# Tuning a nanobody against a Mesorhizobium killer protein

The target is a plasmid maintenance system killer protein from an unclassified Mesorhizobium, or possibly one domain of it: MLTYFSYQRLSSSMKVRFARKIDALVETDQANSTGLPAGVIASARTKLQFIRGARDERDLRQWTSLHFKRLKGDTNECSIRLNDQYRMHFTLDSSCQPNEIEVTFIGDPH

The starting binder is a nanobody (VHH): EVQLVESGGGVVQPGGSLRLSCVASRIIFSLGAMAWYRQTPGNQRDWLATILKSGSEFYADSVKGRFTVSRDNAKNTVYLQMNSLRPEDTALYYCRDEDREYWGQGTLVTVSS

Residues are numbered sequentially along each chain, not by an antibody numbering scheme. All structures and effects described here come from computation, and none has been measured in an experiment.

The site is largely helical. In the starting design, the binder's framework residue Trp47 lies against target Thr46 and Gln49, while its CDR2 loop covers target Phe50, Gly53, Ala54, Asp59 and Gln62. Ala33 in CDR1 touches target Trp63, and CDR3 reaches target Trp63, Thr64, Ser65 and Arg81. Each candidate carries one or more swaps and is compared with the current lead, which at first is the starting design.

## The helical face and target Arg81

The first candidate swaps binder Phe58 to Gln, and predicted binding is weaker. The phenyl ring rests on target Phe50, Gly53, Ala54 and Asp59, a mostly nonpolar patch. With glutamine, the binder cannot be placed reliably on the target. A flexible, polar amide is probably a poor cover for this surface, and Phe58 stays.

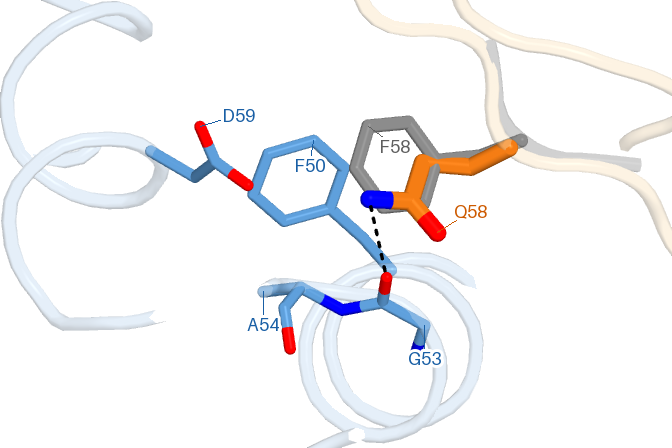
Binder Phe58 to Gln beside target Phe50, Gly53, Ala54 and Asp59, with the old side chain in gray, the new one in orange and target residues in blue. In every panel, a dashed line is a polar contact in that particular model; the text follows the consensus of the predictions, so the two can differ.

Swapping binder Phe58 to Pro together with Glu101 to Val is predicted to strengthen binding. Proline keeps a smaller nonpolar footprint, on target Phe50 and Gly53. Valine gives up the salt bridge from Glu101 to target Arg81 and only grazes target Ser65. Meanwhile, binder Trp47 and Thr50 come to rest on target Phe50, and the backbone of binder Lys53 forms a hydrogen bond with target Gln62. The compact ring may let its neighbours settle closer, although the two swaps cannot be judged separately. Both go into the current lead.

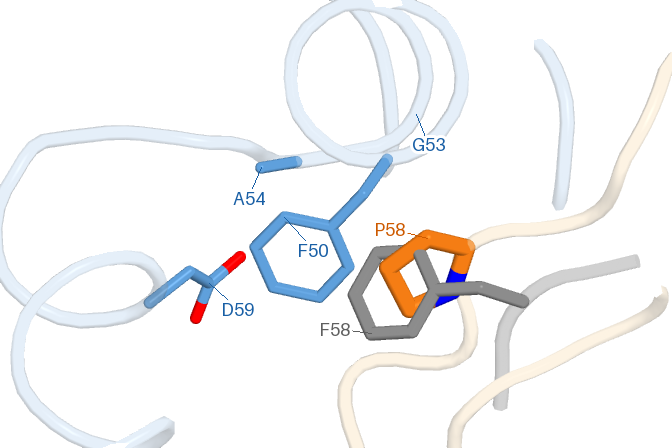
Binder Phe58 to Pro, with target Phe50, Gly53, Ala54 and Asp59.

## CDR2 and the region around target Gln62

With binder Glu57 changed to Thr, predicted binding is stronger. Neither residue makes a lasting contact with the target. The differences lie elsewhere: binder Tyr37 now leans on target Thr46, and binder Asp99 picks up a hydrogen bond to the backbone of target Ser65. The effect appears to be indirect, and the contacts do not reveal its cause. Thr57 is carried forward.

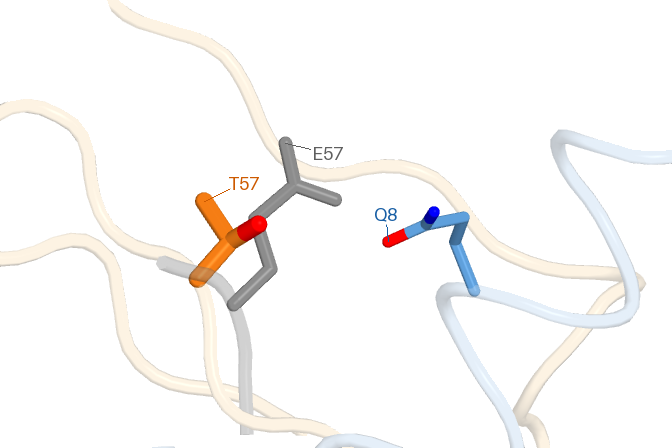
Binder Glu57 to Thr, with target Gln8.

Binder Leu52 to Val is predicted to weaken binding greatly. Leucine sits in the middle of the interface against target Phe50, Asp59 and Gln62, whereas the valine candidate has no dependable bound structure. Valine is also hydrophobic, but it is shorter and branches right beside the backbone, so shape is the likely problem. The current lead keeps Leu52.

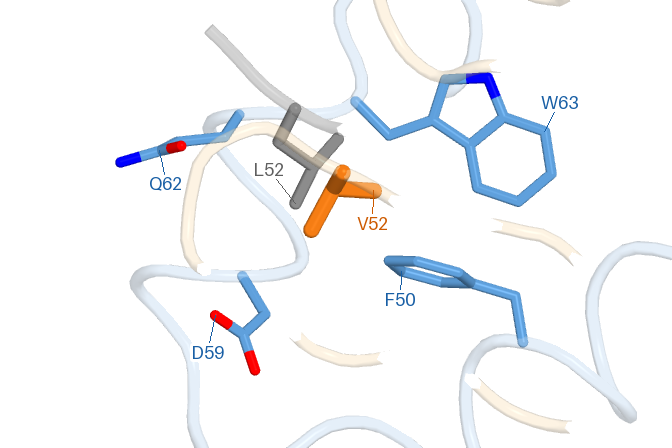
Binder Leu52 to Val among target Phe50, Asp59, Gln62 and Trp63.

The next candidate combines binder Ser54 to Asp, Ser56 to Asn and Val101 to Glu, and its predicted binding is stronger. In the current lead, Ser54 holds target Gln62 only through a backbone hydrogen bond. Aspartate keeps that bond, adds side-chain hydrogen bonding and packing with Gln62, and forms a salt bridge with target Arg55, though it also lies near the like charge of target Asp59.

Ser56 hydrogen-bonds to target Arg55 and Asp59, and asparagine retains the bond to Asp59 while lying against Arg55. Glu101 restores the salt bridge to target Arg81. Pairing acids with both arginines plausibly outweighs the repulsion, but no single swap can take the credit. This candidate becomes the current lead.

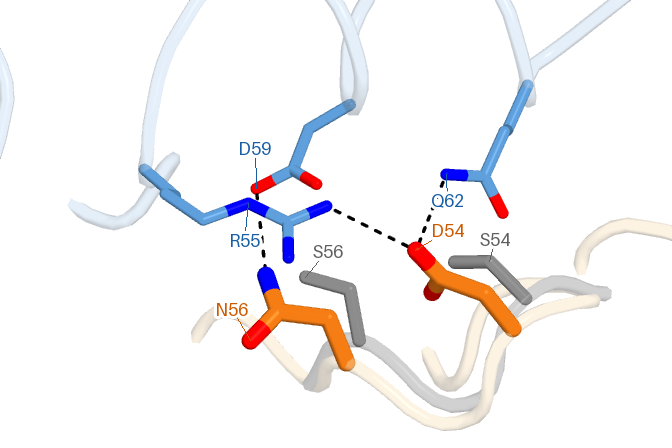
Binder Ser54 to Asp and Ser56 to Asn, with target Arg55, Asp59 and Gln62.

Changing binder Ala33 to Leu, Leu52 to Gly and Tyr59 to Thr gives weaker predicted binding. Leu33 reaches target Gln62 as well as Trp63, but Gly52 loses leucine's packing and only brushes Gln62. Binder position 59 has just a glancing contact with target Gly53 either way. Binder Trp47 trades target Thr46 for Gly53 and a backbone hydrogen bond to Gln49, binder Pro58 exchanges target Gly53 for Asp59, and the salt bridge to target Arg81 disappears. The larger residue at 33 may partly fill the space left at 52, but the set is not kept.

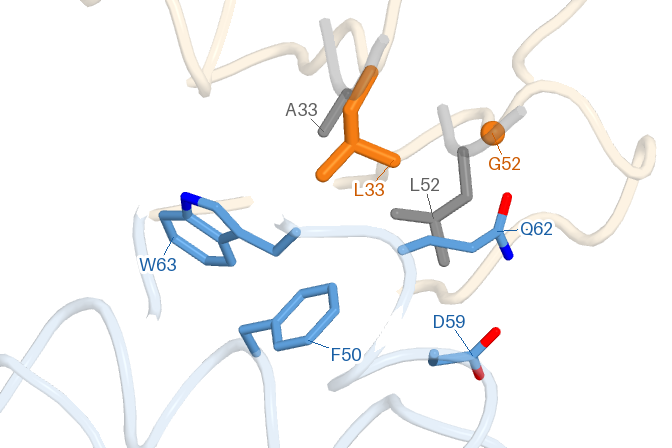
Binder Leu52 to Gly and Ala33 to Leu, with target Phe50, Asp59, Gln62 and Trp63.

Binder Lys53 to Arg leaves predicted binding essentially unchanged. Both residues hydrogen-bond to target Gln62 through their backbone, which presumably explains why one long, positive side chain serves as well as the other. The current lead retains lysine.

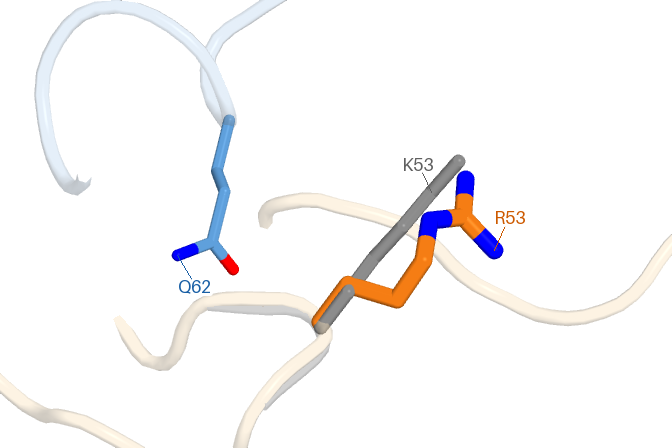
Binder Lys53 to Arg next to target Gln62.

## Around target Phe50, Trp63 and Thr64

Predicted binding is far weaker when binder Glu98 is swapped to Arg. Glutamate lies against target Trp63, and its backbone hydrogen-bonds to target Ser65. Arginine could in principle make the same backbone bond, yet no convincing complex emerges. Its extra length or reversed charge may disturb how this part of CDR3 sits, so Glu98 remains.

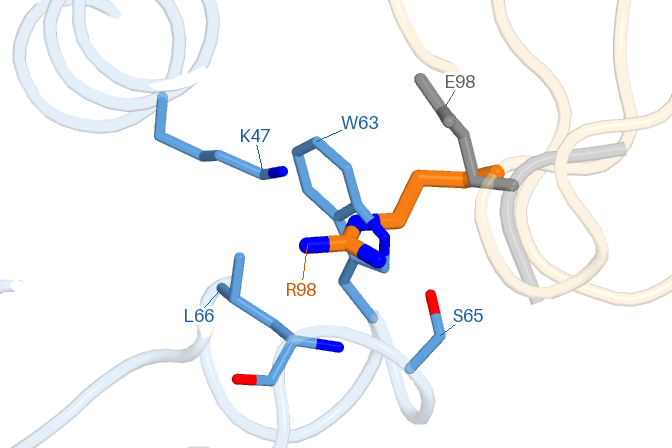
Binder Glu98 to Arg, overlaid on the earlier design's pose, with target Lys47, Trp63, Ser65 and Leu66.

Binder Thr50 to Lys is predicted to weaken binding severely. The small threonine fits against the ring of target Phe50, and with lysine the binder finds no well-defined position. A long, charged side chain probably lacks both room and a charge partner here. The swap is dropped.

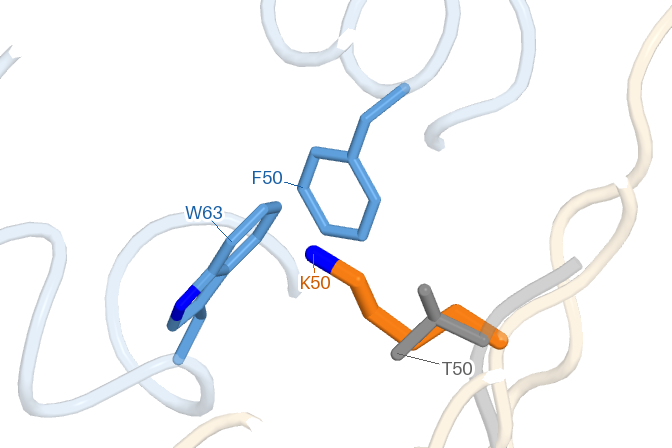
Binder Thr50 to Lys, superimposed on the earlier design's pose, with target Phe50 and Trp63.

For the candidate with binder Asp99 changed to Gln, predicted binding is much weaker. Aspartate rests on target Thr64 and hydrogen-bonds to the backbone of both Thr64 and Ser65. Glutamine loses those bonds and hardly reaches Thr64. A short carboxylate is well suited to accepting hydrogen bonds from backbone NH groups, and a longer, neutral amide seems unable to copy that arrangement. Asp99 stays.

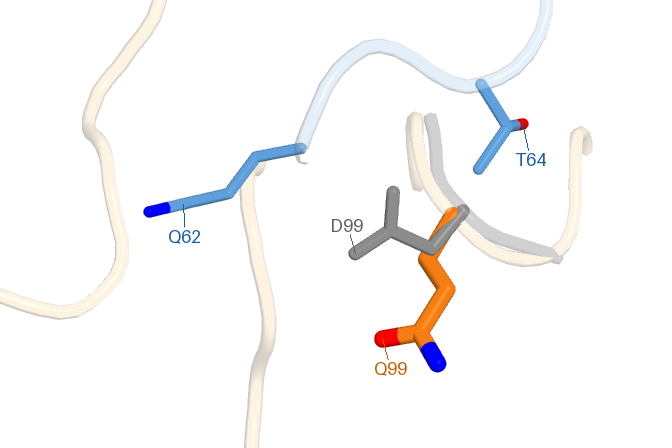
Binder Asp99 to Gln, with the old binder overlaid on the new pose, near target Gln62 and Thr64.

Together, binder Ala33 to Gly, Pro58 to Arg and Glu98 to Lys make predicted binding far weaker. The binder adopts a different pose. Gly33 and Arg58 have no stable target contacts, whereas alanine touches target Trp63 and proline, in the current lead, covers target Phe50, Gly53 and Ala54. Lys98 leaves target Trp63 and Ser65 and hydrogen-bonds to the backbone of target Asp108. The result echoes the earlier positive residue at 98, though any of these swaps could contribute. None is kept.

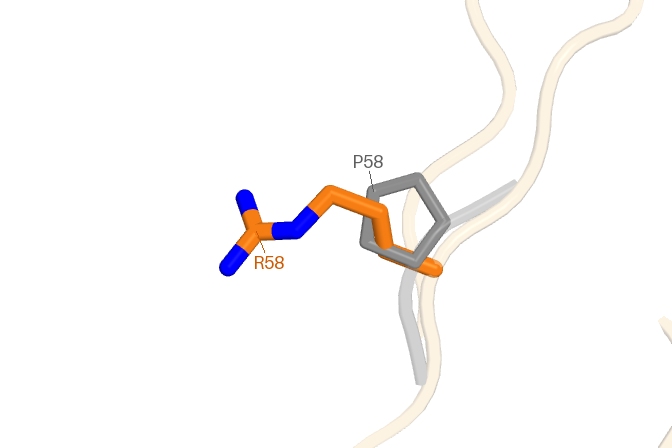
Binder Pro58 to Arg, with the old binder overlaid on the new pose and no target residue near enough to be drawn.

The swap of binder Leu52 to Ile is predicted to weaken binding sharply. Isoleucine still touches target Phe50, Asp59 and Gln62, and even adds Trp63, but the pose shifts. Binder Thr50 gains contact with target Trp63, binder Asn56 bonds to the backbone of target Gly53, and binder Asp99 bonds to target Ser65. In exchange, binder Tyr37 leaves target Thr46, binder Trp47 leaves target Phe50, and binder Lys53 loses its bond to target Gln62.

Like valine, isoleucine branches next to the backbone, which suggests that this shape is a poor fit at 52. A residue can touch more of the target while the whole interface fares worse. Leucine is retained.

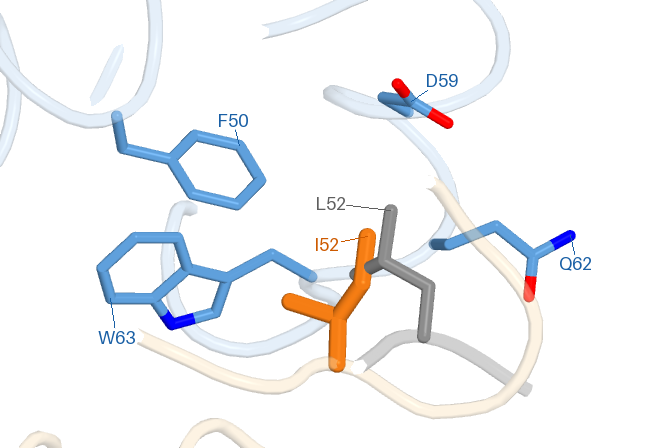
Binder Leu52 to Ile, with target Phe50, Asp59, Gln62 and Trp63.

With binder Asp99 swapped to Leu, predicted binding is far weaker. Leucine still lies on target Thr64, but its side chain cannot form the hydrogen bonds to the target backbone. Binder Glu98 now bonds to target Ser65 through its side chain instead of its backbone, binder Tyr37 loses target Thr46, and binder Pro58 loses target Ala54. Taken with the glutamine result, this suggests that Asp99 matters for its precise hydrogen bonds more than for its bulk. The current lead is unchanged.

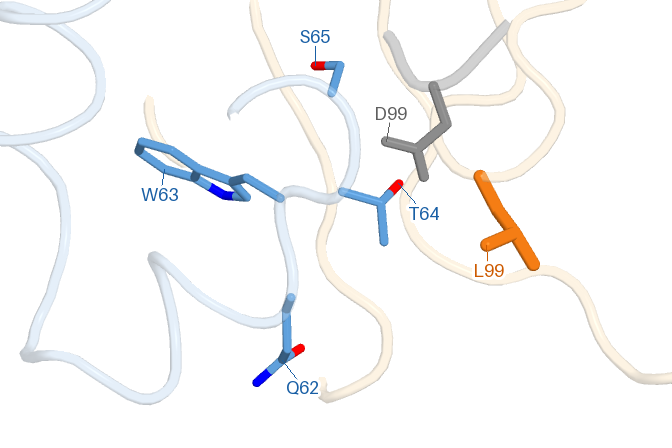
Binder Asp99 to Leu beside target Gln62, Trp63, Thr64 and Ser65.

## Across CDR2 and CDR3

A candidate with binder Asp54 to Glu, Asn56 to Tyr and Asp99 to Gln has much weaker predicted binding. It yields no reliable complex in which to trace the former contacts with target Arg55, Asp59, Gln62, Thr64 and Ser65. Gln99 is already very unfavorable alone, so little can be inferred about the longer acid at 54 or the aromatic ring at 56. All three swaps are set aside.

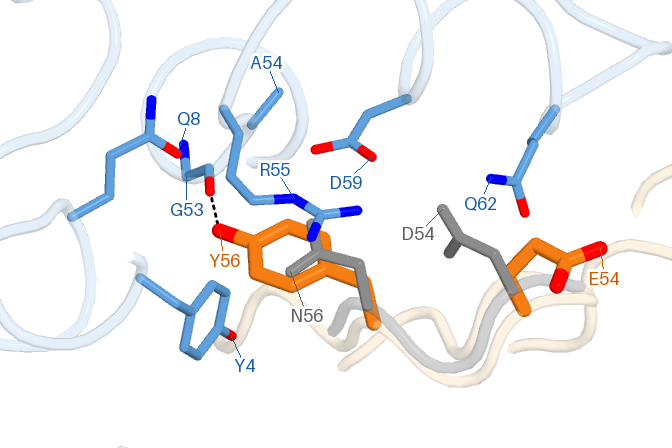
Binder Asn56 to Tyr and Asp54 to Glu, with nearby target residues including Gly53, Ala54, Arg55, Asp59 and Gln62.

Binder Asp54 to Phe, Pro58 to Leu and Glu101 to Asp are jointly predicted to weaken binding greatly. The binder's placement becomes uncertain. Phenylalanine cannot form a salt bridge with target Arg55, leucine replaces the rigid ring beside target Phe50, and the shorter acid may fall short of target Arg81. Each is a possible cause, and none of the swaps is adopted.

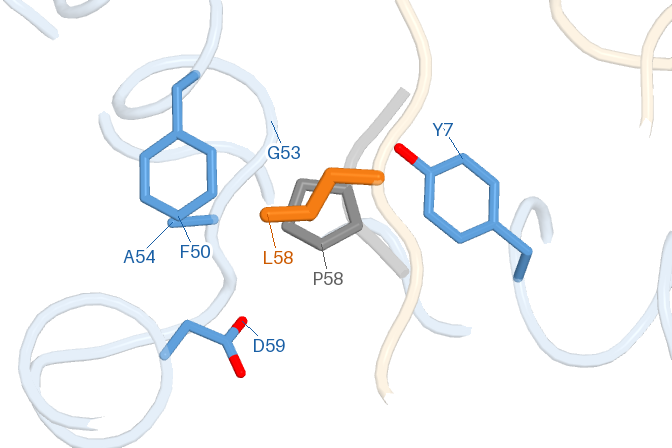
Binder Pro58 to Leu, with target Tyr7, Phe50, Gly53, Ala54 and Asp59.

Swapping binder Leu52 to Val, Pro58 to Ala and Asp99 to His leaves predicted binding far weaker. No clear binding mode is found, as with Val52 alone. Alanine offers less surface to target Phe50, and histidine removes the carboxylate facing the backbone of target Thr64 and Ser65, but valine could account for the result by itself. The current lead stands.

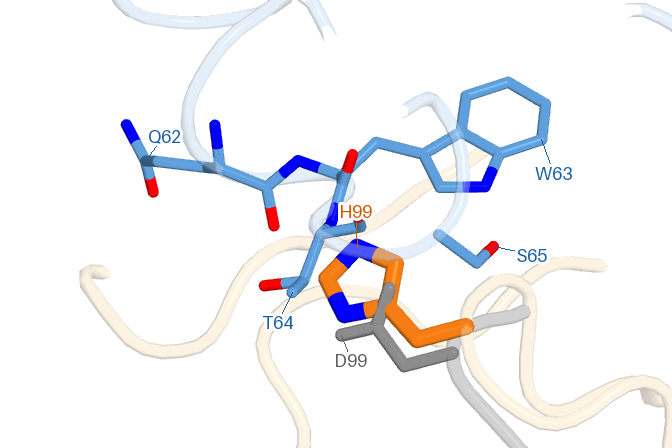
Binder Asp99 to His, overlaid on the earlier design's pose, with target Gln62, Trp63, Thr64 and Ser65.

When binder Thr50 to Ser, Leu52 to Asn and Asp54 to Tyr are combined, predicted binding is much weaker. The model cannot settle on a bound arrangement. The swaps at 50 and 52 reduce the nonpolar surface available to target Phe50, while tyrosine removes the charge that pairs with target Arg55. These losses probably add up, and the candidate is discarded.

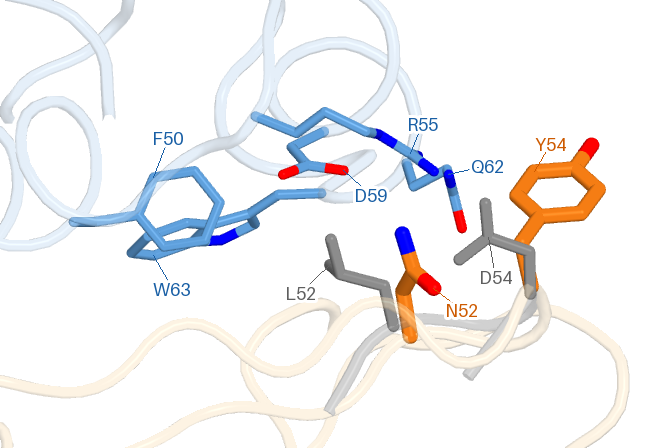
Binder Asp54 to Tyr and Leu52 to Asn, superimposed on the earlier design's pose, with target Phe50, Arg55, Asp59, Gln62 and Trp63.

The combination of binder Thr50 to Asn, Asp54 to Gly and Asp99 to Tyr is predicted to weaken binding markedly. Here too, no trustworthy complex forms. Asparagine brings an amide to the position beside target Phe50, glycine has no side chain for target Arg55 or Gln62, and tyrosine puts a large ring where aspartate meets the target backbone. Their separate effects are unknown, and none is carried forward.

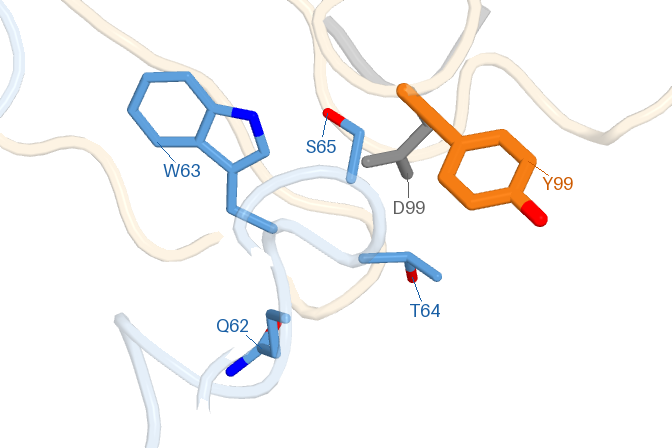
Binder Asp99 to Tyr, overlaid on the earlier design's pose, with target Gln62, Trp63, Thr64 and Ser65.

## The interface as a whole

The best design is the lead established by the Asp54, Asn56 and Glu101 candidate. Its modelled interface is well defined, and its predicted binding is far stronger than that of the starting design. The net changes all lie in CDR2: Ser54 to Asp, Ser56 to Asn, Glu57 to Thr and Phe58 to Pro.

Its sequence is: EVQLVESGGGVVQPGGSLRLSCVASRIIFSLGAMAWYRQTPGNQRDWLATILKDGNTPYADSVKGRFTVSRDNAKNTVYLQMNSLRPEDTALYYCRDEDREYWGQGTLVTVSS

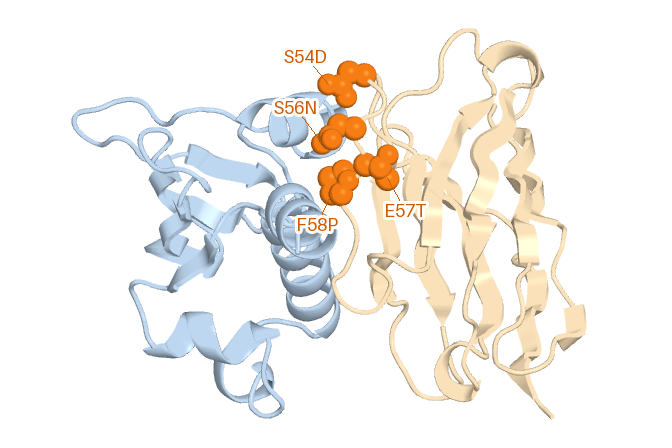
The whole final complex, with the target in pale blue, the binder in pale orange and the side chains that differ from the start as orange spheres.

On the helical face around target Phe50, the predictions favor a close, uncharged fit from binder Trp47, Thr50, Leu52 and Pro58, with Tyr37 resting on target Thr46. Leucine is preferred at 52 even over its close relatives. Next to this patch, they favor polar partners: binder Asp54 for target Arg55 and Gln62, Asn56 for target Asp59, and Glu101 for target Arg81, although these were tested only in combinations. Binder position 53 takes lysine or arginine, and position 57 prefers threonine to glutamate without a steady contact of its own.

At target Trp63, Thr64 and Ser65, the predictions favor keeping binder Ala33 and Glu98 against the tryptophan and the short acid Asp99 against the exposed backbone. They argue against valine or isoleucine at binder position 52, lysine at 50, glutamine at 58, a positive side chain at 98, and any replacement at 99 that gives up aspartate's hydrogen bonds.